Fitting a helical minibinder to FlbT

A site that mixes methionines, phenylalanines and prolines with charged and polar groups poses a chemical problem: a binder has to cover the greasy parts without stranding the polar ones away from water. The target here, the probable flagellum biosynthesis repressor FlbT of Brucella suis biovar 1, spreads such a surface across helices, loops and strands.

The target sequence is: MAANSKTAIRLSLRAGERIFINGAVLRADRKVSLELLNDATFLLENHVLQPEDTTTPLRQLYFAAQMMLIEPAMREQAGATFAQMLKGMFATFKDAEILNALKLVDELVHNGRVFEALKTIRAQYPREAELMGAQPVVWPVTKSGKSAGANP

The starting binder, 83 residues long, is: SEEEEREVRRAAERAIAAFRARLRAAIAAQIAELERRREEGDEDAEEGIEFARYVLALAEGWADGFRELFIAYYRLLLRLRNQ

This is the structural model for those sequences.
Amino acid sequence: MAANSKTAIRLSLRAGERIFINGAVLRADRKVSLELLNDATFLLENHVLQPEDTTTPLRQLYFAAQMMLIEPAMREQAGATFAQMLKGMFATFKDAEILNALKLVDELVHNGRVFEALKTIRAQYPREAELMGAQPVVWPVTKSGKSAGANP
Amino acid sequence: SEEEEREVRRAAERAIAAFRARLRAAIAAQIAELERRREEGDEDAEEGIEFARYVLALAEGWADGFRELFIAYYRLLLRLRNQ
Repeated sequence: MAANSKTAIRLSLRAGERIFINGAVLRADRKVSLELLNDATFLLENHVLQPEDTTTPLRQLYFAAQMMLIEPAMREQAGATFAQMLKGMFATFKDAEILNALKLVDELVHNGRVFEALKTIRAQYPREAELMGAQPVVWPVTKSGKSAGANP
Repeated sequence: SEEEEREVRRAAERAIAAFRARLRAAIAAQIAELERRREEGDEDAEEGIEFARYVLALAEGWADGFRELFIAYYRLLLRLRNQ
């Protein structure tokens, strides 16, 4: 466990935007800024990957991990699927950058730090595209329109 | 309710079928492109081909494991829509 995890996380929600946090789903009726004063597992609605967008192995891995956060009743099943996919990826990927990221993702999930795992997976989307022959830094922007790297 | 559960399961099966079809088409196109690059000397193409084949094999065998996740997702969406 990190010795100092007291860094506060600030969240901004637009009117109508939802957040999944510790098994609850909250909806802001107005724009609001929140500060998490202790550790909590959360996922903003615009970071939720839709089934139709699970078009690459890392996005599939992301979807399994996100289900651990947004539907606690499925944590065990999502975890088993996640572990099976991760095992297959370790057997298939040769790229050192992705393999190192997957090792970190595995550790983060085992320690209950699934939000950080999602960020780590997302950060590897450009490298995955390069390996599959797609344009390295250009992935379709979803309707969310978030900043660079917000595209799940 | 039983009707809502059937609705959710049907939505999940449609999504799985459509998703698998799109994935297969995309992977086939990607493999063809990577094979061309390999013939042109692209040293990274072989890893990409192996990865693409793994993804396709997963999609072919994946339905049971991900069916329940998609069902859970659509069940969650139904609950949120009724909010």

All structures and binding effects here are model predictions, and experiments might show something different. Each mutant is built from, and compared with, the best design so far, called the reference. Mutations are always in the binder.

We begin with R37->S/G48->W. R37, on helix 1, hydrogen bonds to the backbone of target G133, while G48, on helix 2, grazes target L131. Predicted affinity decreases. Tryptophan rests on L131, but serine finds no lasting partner. The lost bond or the added bulk could be responsible.

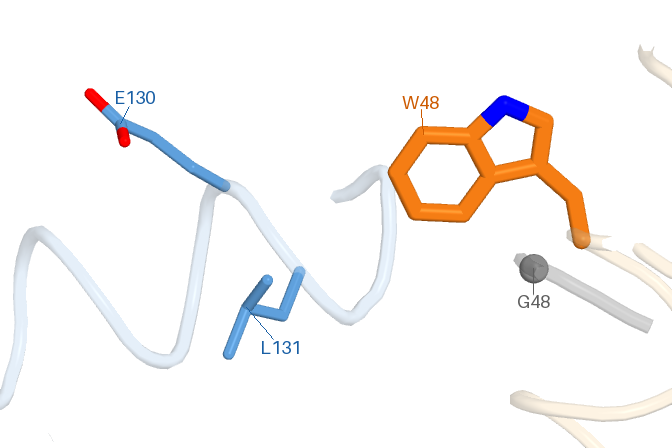
G48->W near target E130 and L131, with the old binder overlaid on the new pose, the old residue gray, the new orange and the target's blue. The close-ups each come from a single predicted structure, whose polar contacts are dashed; a bond that most other predictions lack is treated as absent in the text.

Next comes R37->Q/E68->Y/F70->V/Y73->I. Besides changing R37, this alters helix 2, where E68 skims target M74 and Q77, F70 covers target P51 and F63, and Y73 contacts target V48, P51, F63, M67 and I70 while hydrogen bonding to Q50. The set is computed to be unfavorable. Q37 bonds to target Q135 and Y68 settles against M74 and Q77, but I73 loses V48 and Q50, and binder R79 loses its salt bridge to target E71. Since V70 keeps both partners, removing Y73 is a plausible cause.

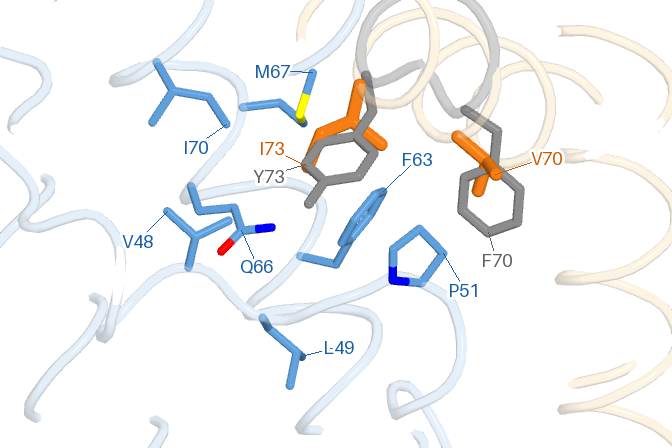
Y73->I and F70->V among target V48, P51, F63, M67 and I70.

F51->S/G65->Y removes a helix 2 ring lying against target F93, E128 and M132, and adds one where glycine brushes target T81. Predicted affinity is about unchanged. The binder shifts, with S51 bonding to the backbone of target A91 and Y65 meeting target T81 and Q84. Gains may offset losses.

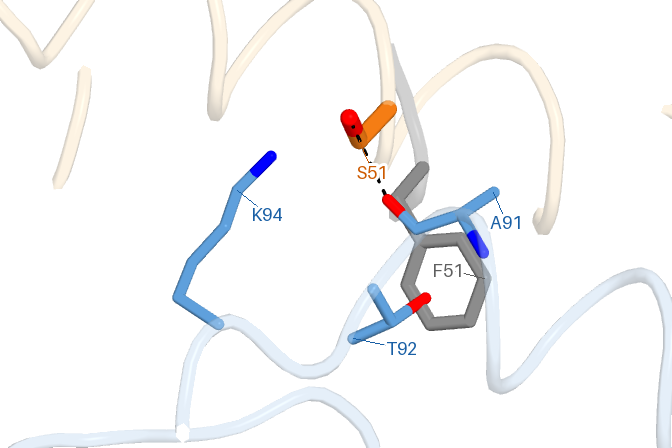
F51->S near target A91, T92 and K94, with the old binder overlaid on the new pose.

In Q30->G/L80->N, the old helix 1 glutamine leans on target M132 and bonds to its backbone, and the old leucine, late in helix 2, covers target strand residues F20 and V25. The pair is predicted to impair binding. Glycine makes only glancing contacts, and asparagine keeps V25 alone. Loosening two separate patches together may be the cost.

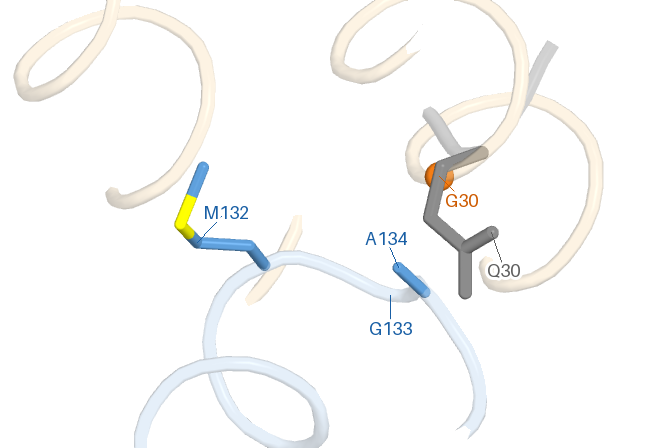
Q30->G beside target M132, G133 and A134, with the old binder overlaid on the new pose.

E47->D/W62->D changes two helix 2 residues: E47 lightly touches target K94 and L131, and W62 lies on target Q60 and M85. Computed binding holds roughly steady. D47 has no stable contact, and D62 only skims target T81 and Q84. Apparently the large tryptophan contributes little net benefit.

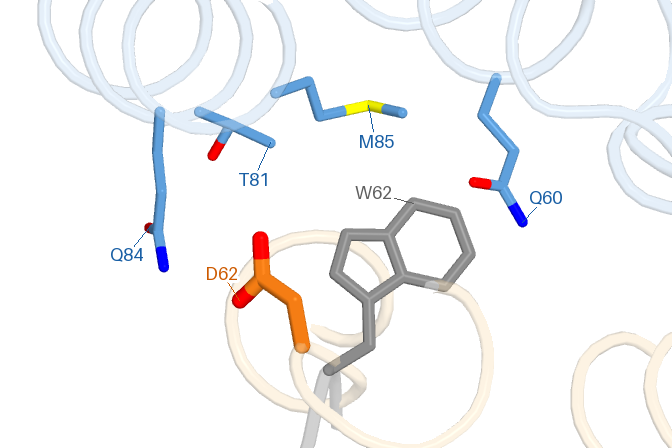
W62->D with target Q60, T81, Q84 and M85.

E47->D/L80->Q pairs the same shortened acid with a replacement for the leucine over target F20 and V25. The effect is computed to be about neutral. Glutamine retains V25 and hydrogen bonds to target R18. Being one carbon longer than asparagine may let it reach a compensating polar partner.

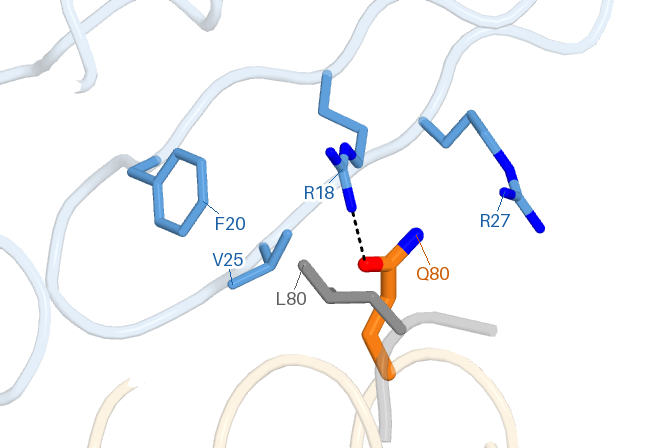
L80->Q beside target R18, F20, V25 and R27.

R22->N/W62->Y replaces a helix 1 arginine that just reaches target E52, along with the tryptophan on target Q60 and M85. Predicted affinity probably decreases. N22 makes no lasting contact, while Y62 keeps M85 and trades Q60 for target Q84, bonding to its backbone. These contacts offer no clear explanation, given that aspartate is tolerated at 62.

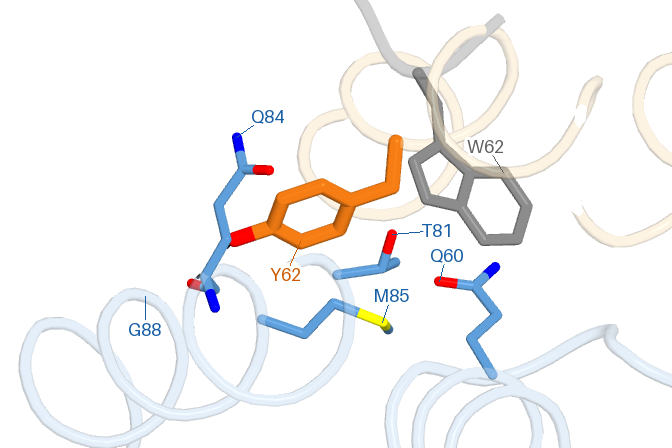
W62->Y near target Q60, Q84 and M85.

W62->S/G65->H/F70->W/L80->W runs along helix 2, whose old residues meet target Q60 and M85, T81 (faintly), P51 and F63, and F20 and V25, respectively. Together the mutations are predicted to impair binding. S62 hydrogen bonds to Q60, H65 stays marginal, W70 keeps its partners, and W80 adds target R18 and E45. Two bulky rings may fit awkwardly, although no single mutation can be blamed.

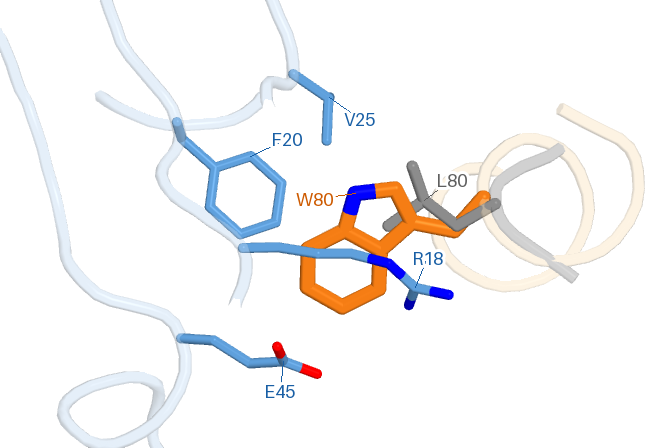
L80->W with target R18, F20, V25 and E45.

Q30->G/G48->E removes the glutamine bonded to target M132 and puts an acid where glycine grazes target L131. Predicted affinity hardly moves. The binder repositions, bringing E48 against target A134 and helix 1 against target Q135, P136 and P140. Those contacts may make up for the glutamine.

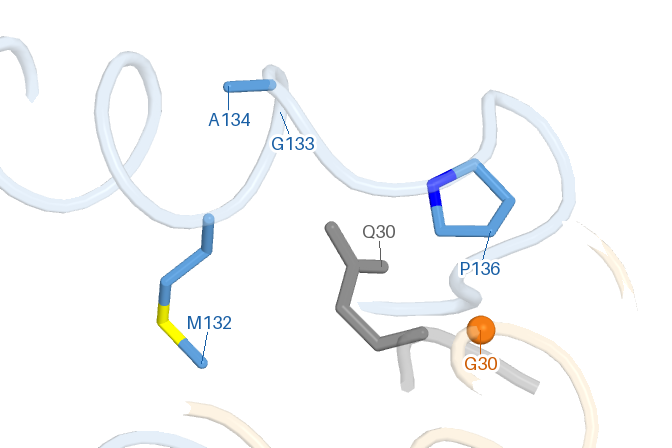
Q30->G near target M132, G133, A134 and P136.

With F70->V/L76->I, the residues replaced are the ring over target P51 and F63 and a helix 2 leucine on target F20 and I70. There is little change in computed binding. In a shifted pose, valine still reaches P51 and F63, and isoleucine meets target I70 and E71. Binder position 70 seems not to need an aromatic ring.

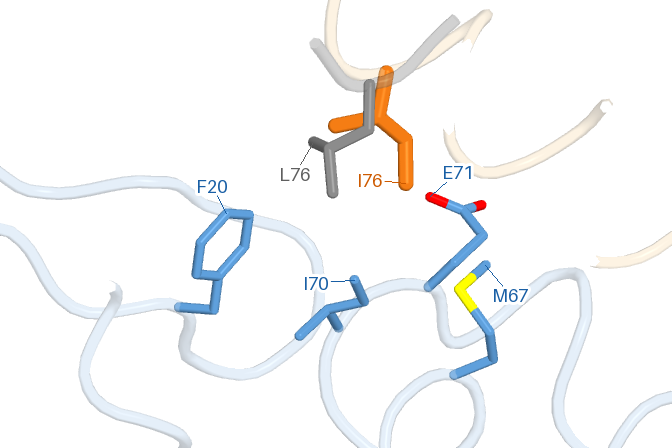
L76->I among target F20, M67, I70 and E71.

R10->A/F19->A trims two helix 1 side chains. R10 has no regular target partner, while F19 presses on target loop residues T54 and T55. Predicted affinity increases greatly, and this mutant replaces the starting design as the reference. A19 now sits against target E52, and binder A15, R22 and I27 gain contacts with target P51, T55 and M132, respectively. The ring may have been keeping helix 1 from settling against the loop. Alanine also suits a helix, and a contribution from R10->A cannot be excluded.

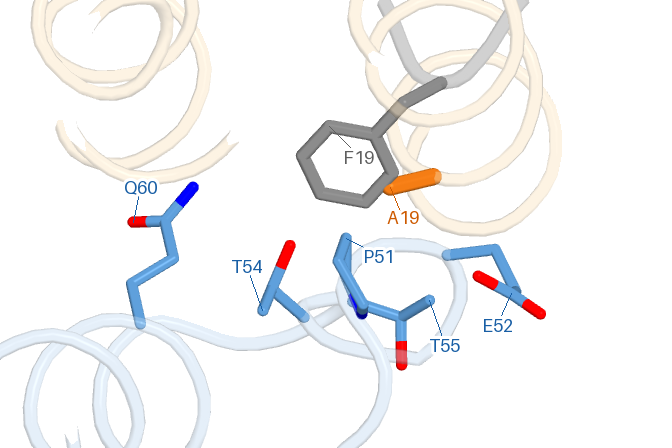
F19->A beside target P51, E52, T54 and T55.

On that background comes W62->F/F66->L. W62 now lies on target Q84 and M85, and F66, a helical turn away, on target Q60, F63 and M85. The pair is computed to be favorable and is carried forward. Both new residues contact Q60 and M85. Smaller hydrophobic side chains may sit together more comfortably against these target helices, though their separate effects are unknown.

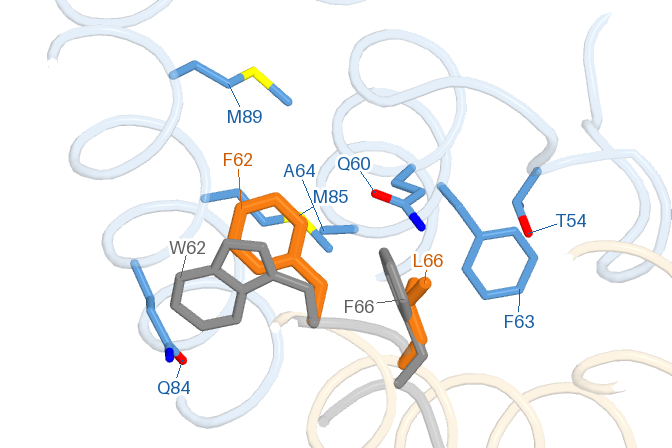
F66->L and W62->F with target Q60, F63, Q84 and M85.

A19->D/F70->Y adds polarity where alanine touches target E52 and phenylalanine touches target P51, T54 and F63. Predicted affinity decreases. Tyrosine adds a hydrogen bond to the P51 backbone, but D19 moves to T54, and binder R22 loses its salt bridge with target D53. An acid near this acidic loop is a likely liability, although the tyrosine could also contribute.

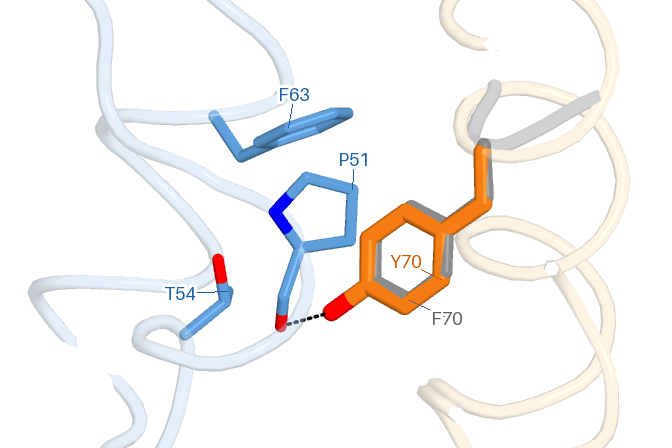
F70->Y against target P51, T54 and F63.

A59->G/L77->E alters a helix 2 alanine whose backbone bonds to target Q60, and a leucine without a consistent target contact. Predicted binding stays about level, so the reference stands. Glycine preserves the bond, which needs no side chain, and E77 forms a salt bridge with target R18. The cost of dehydrating those charges, or glycine's flexibility, may cancel the gain.

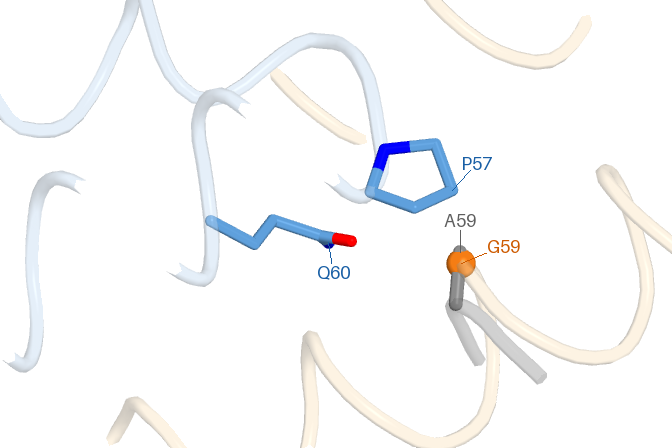
A59->G near target P57 and Q60.

A59->G/A63->L/F70->I/L77->E repeats that pair while also replacing A63, which has no steady partner, and the ring on target P51, T54 and F63. This is predicted to improve binding slightly, and all four mutations enter the reference. L63 brushes target T54 and Q60, binder I70 keeps P51 and F63, and E77 again pairs with target R18. Binder F62 also gains target P57 and M89. Since the repeated pair is neutral alone, repacking around positions 63 and 70 plausibly makes the difference.

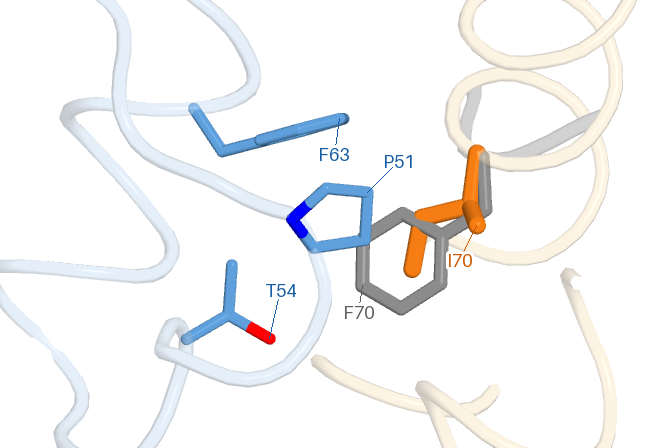
F70->I beside target P51, T54 and F63.

R37->I/R79->Y exchanges two arginines: R37 by now has no persistent target contact, and R79, near the end of helix 2, pairs with target E71. Computed affinity is much the same, and neither mutation is kept. Neither new side chain engages the target steadily, suggesting that the lost salt bridge is worth little.

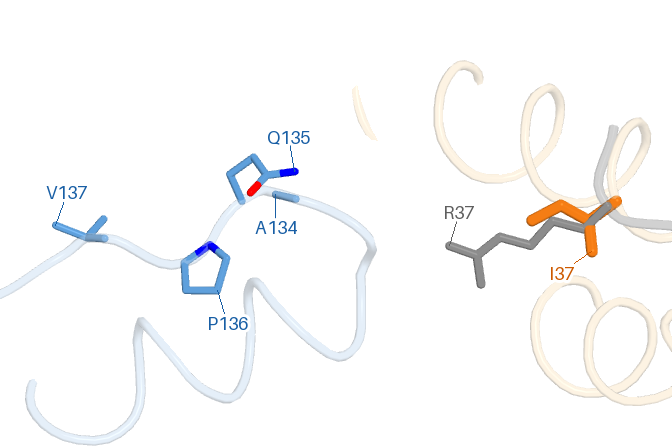
R37->I near target A134, Q135, P136 and V137.

L23->A/R37->Y/F62->N/E68->P spans both helices. L23 grazes target T55 and Q60, R37 is unengaged, F62 covers target P57, Q60, M85 and M89, and E68 skims target M74 and Q77. Predicted affinity is essentially unchanged, leaving the reference in place. A23 meets T55, Y37 bonds to target W139, N62 bonds to Q60 while keeping M85, and P68 remains peripheral. New contacts with the target's C-terminal tail may balance the lost ring and proline's usual strain on a helix.

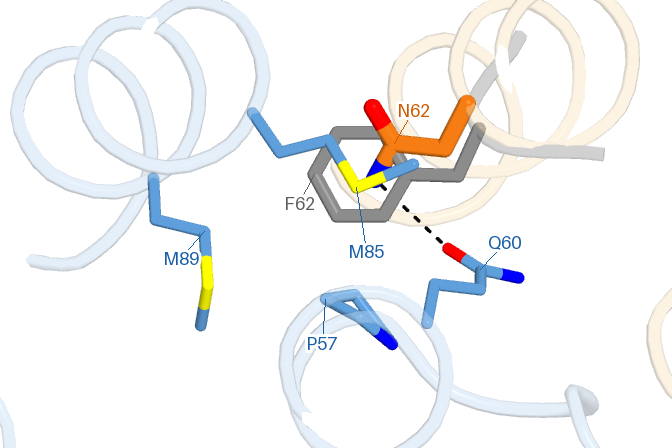
F62->N with target P57, Q60, M85 and M89.

The best design overall carries R10->A/F19->A/A59->G/W62->F/A63->L/F66->L/F70->I/L77->E. Its predicted binding is far better than the starting design's, and its interface is modelled with confidence.

Its sequence is: SEEEEREVRAAAERAIAAARARLRAAIAAQIAELERRREEGDEDAEEGIEFARYVLALGEGFLDGLRELIIAYYRLELRLRNQ

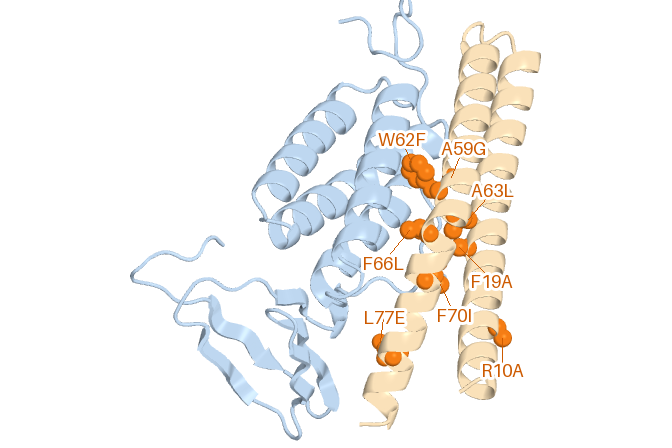
The final complex, with the target pale blue, the binder pale orange and side chains that differ from the start as orange spheres.

Against FlbT, the predictions favor a largely hydrophobic face on helix 2. Binder L58, F62, L66 and L69 cover the target helices around P57, Q60, A64 and M85, while binder I70 and Y73 meet target P51 and F63. Moderate size suits positions 62, 66 and 70, although 62 also accepts some polar residues in combination with other changes. Tyrosine looks worth keeping at 73, where it combines broad packing with a hydrogen bond to target Q50. Position 80 accommodates leucine or glutamine over target V25, and the salt bridges from binder 77 and 79 appear optional.

On helix 1, the predictions favor a small, uncharged residue at 19, part of the pair with the largest computed gain, with A15 and R22 alongside it on the target loop from P51 to T55. They argue against bulk or negative charge at 19, and against enlarging 70 to tyrosine or tryptophan, with the caution that each of these lessons comes from mutations made together.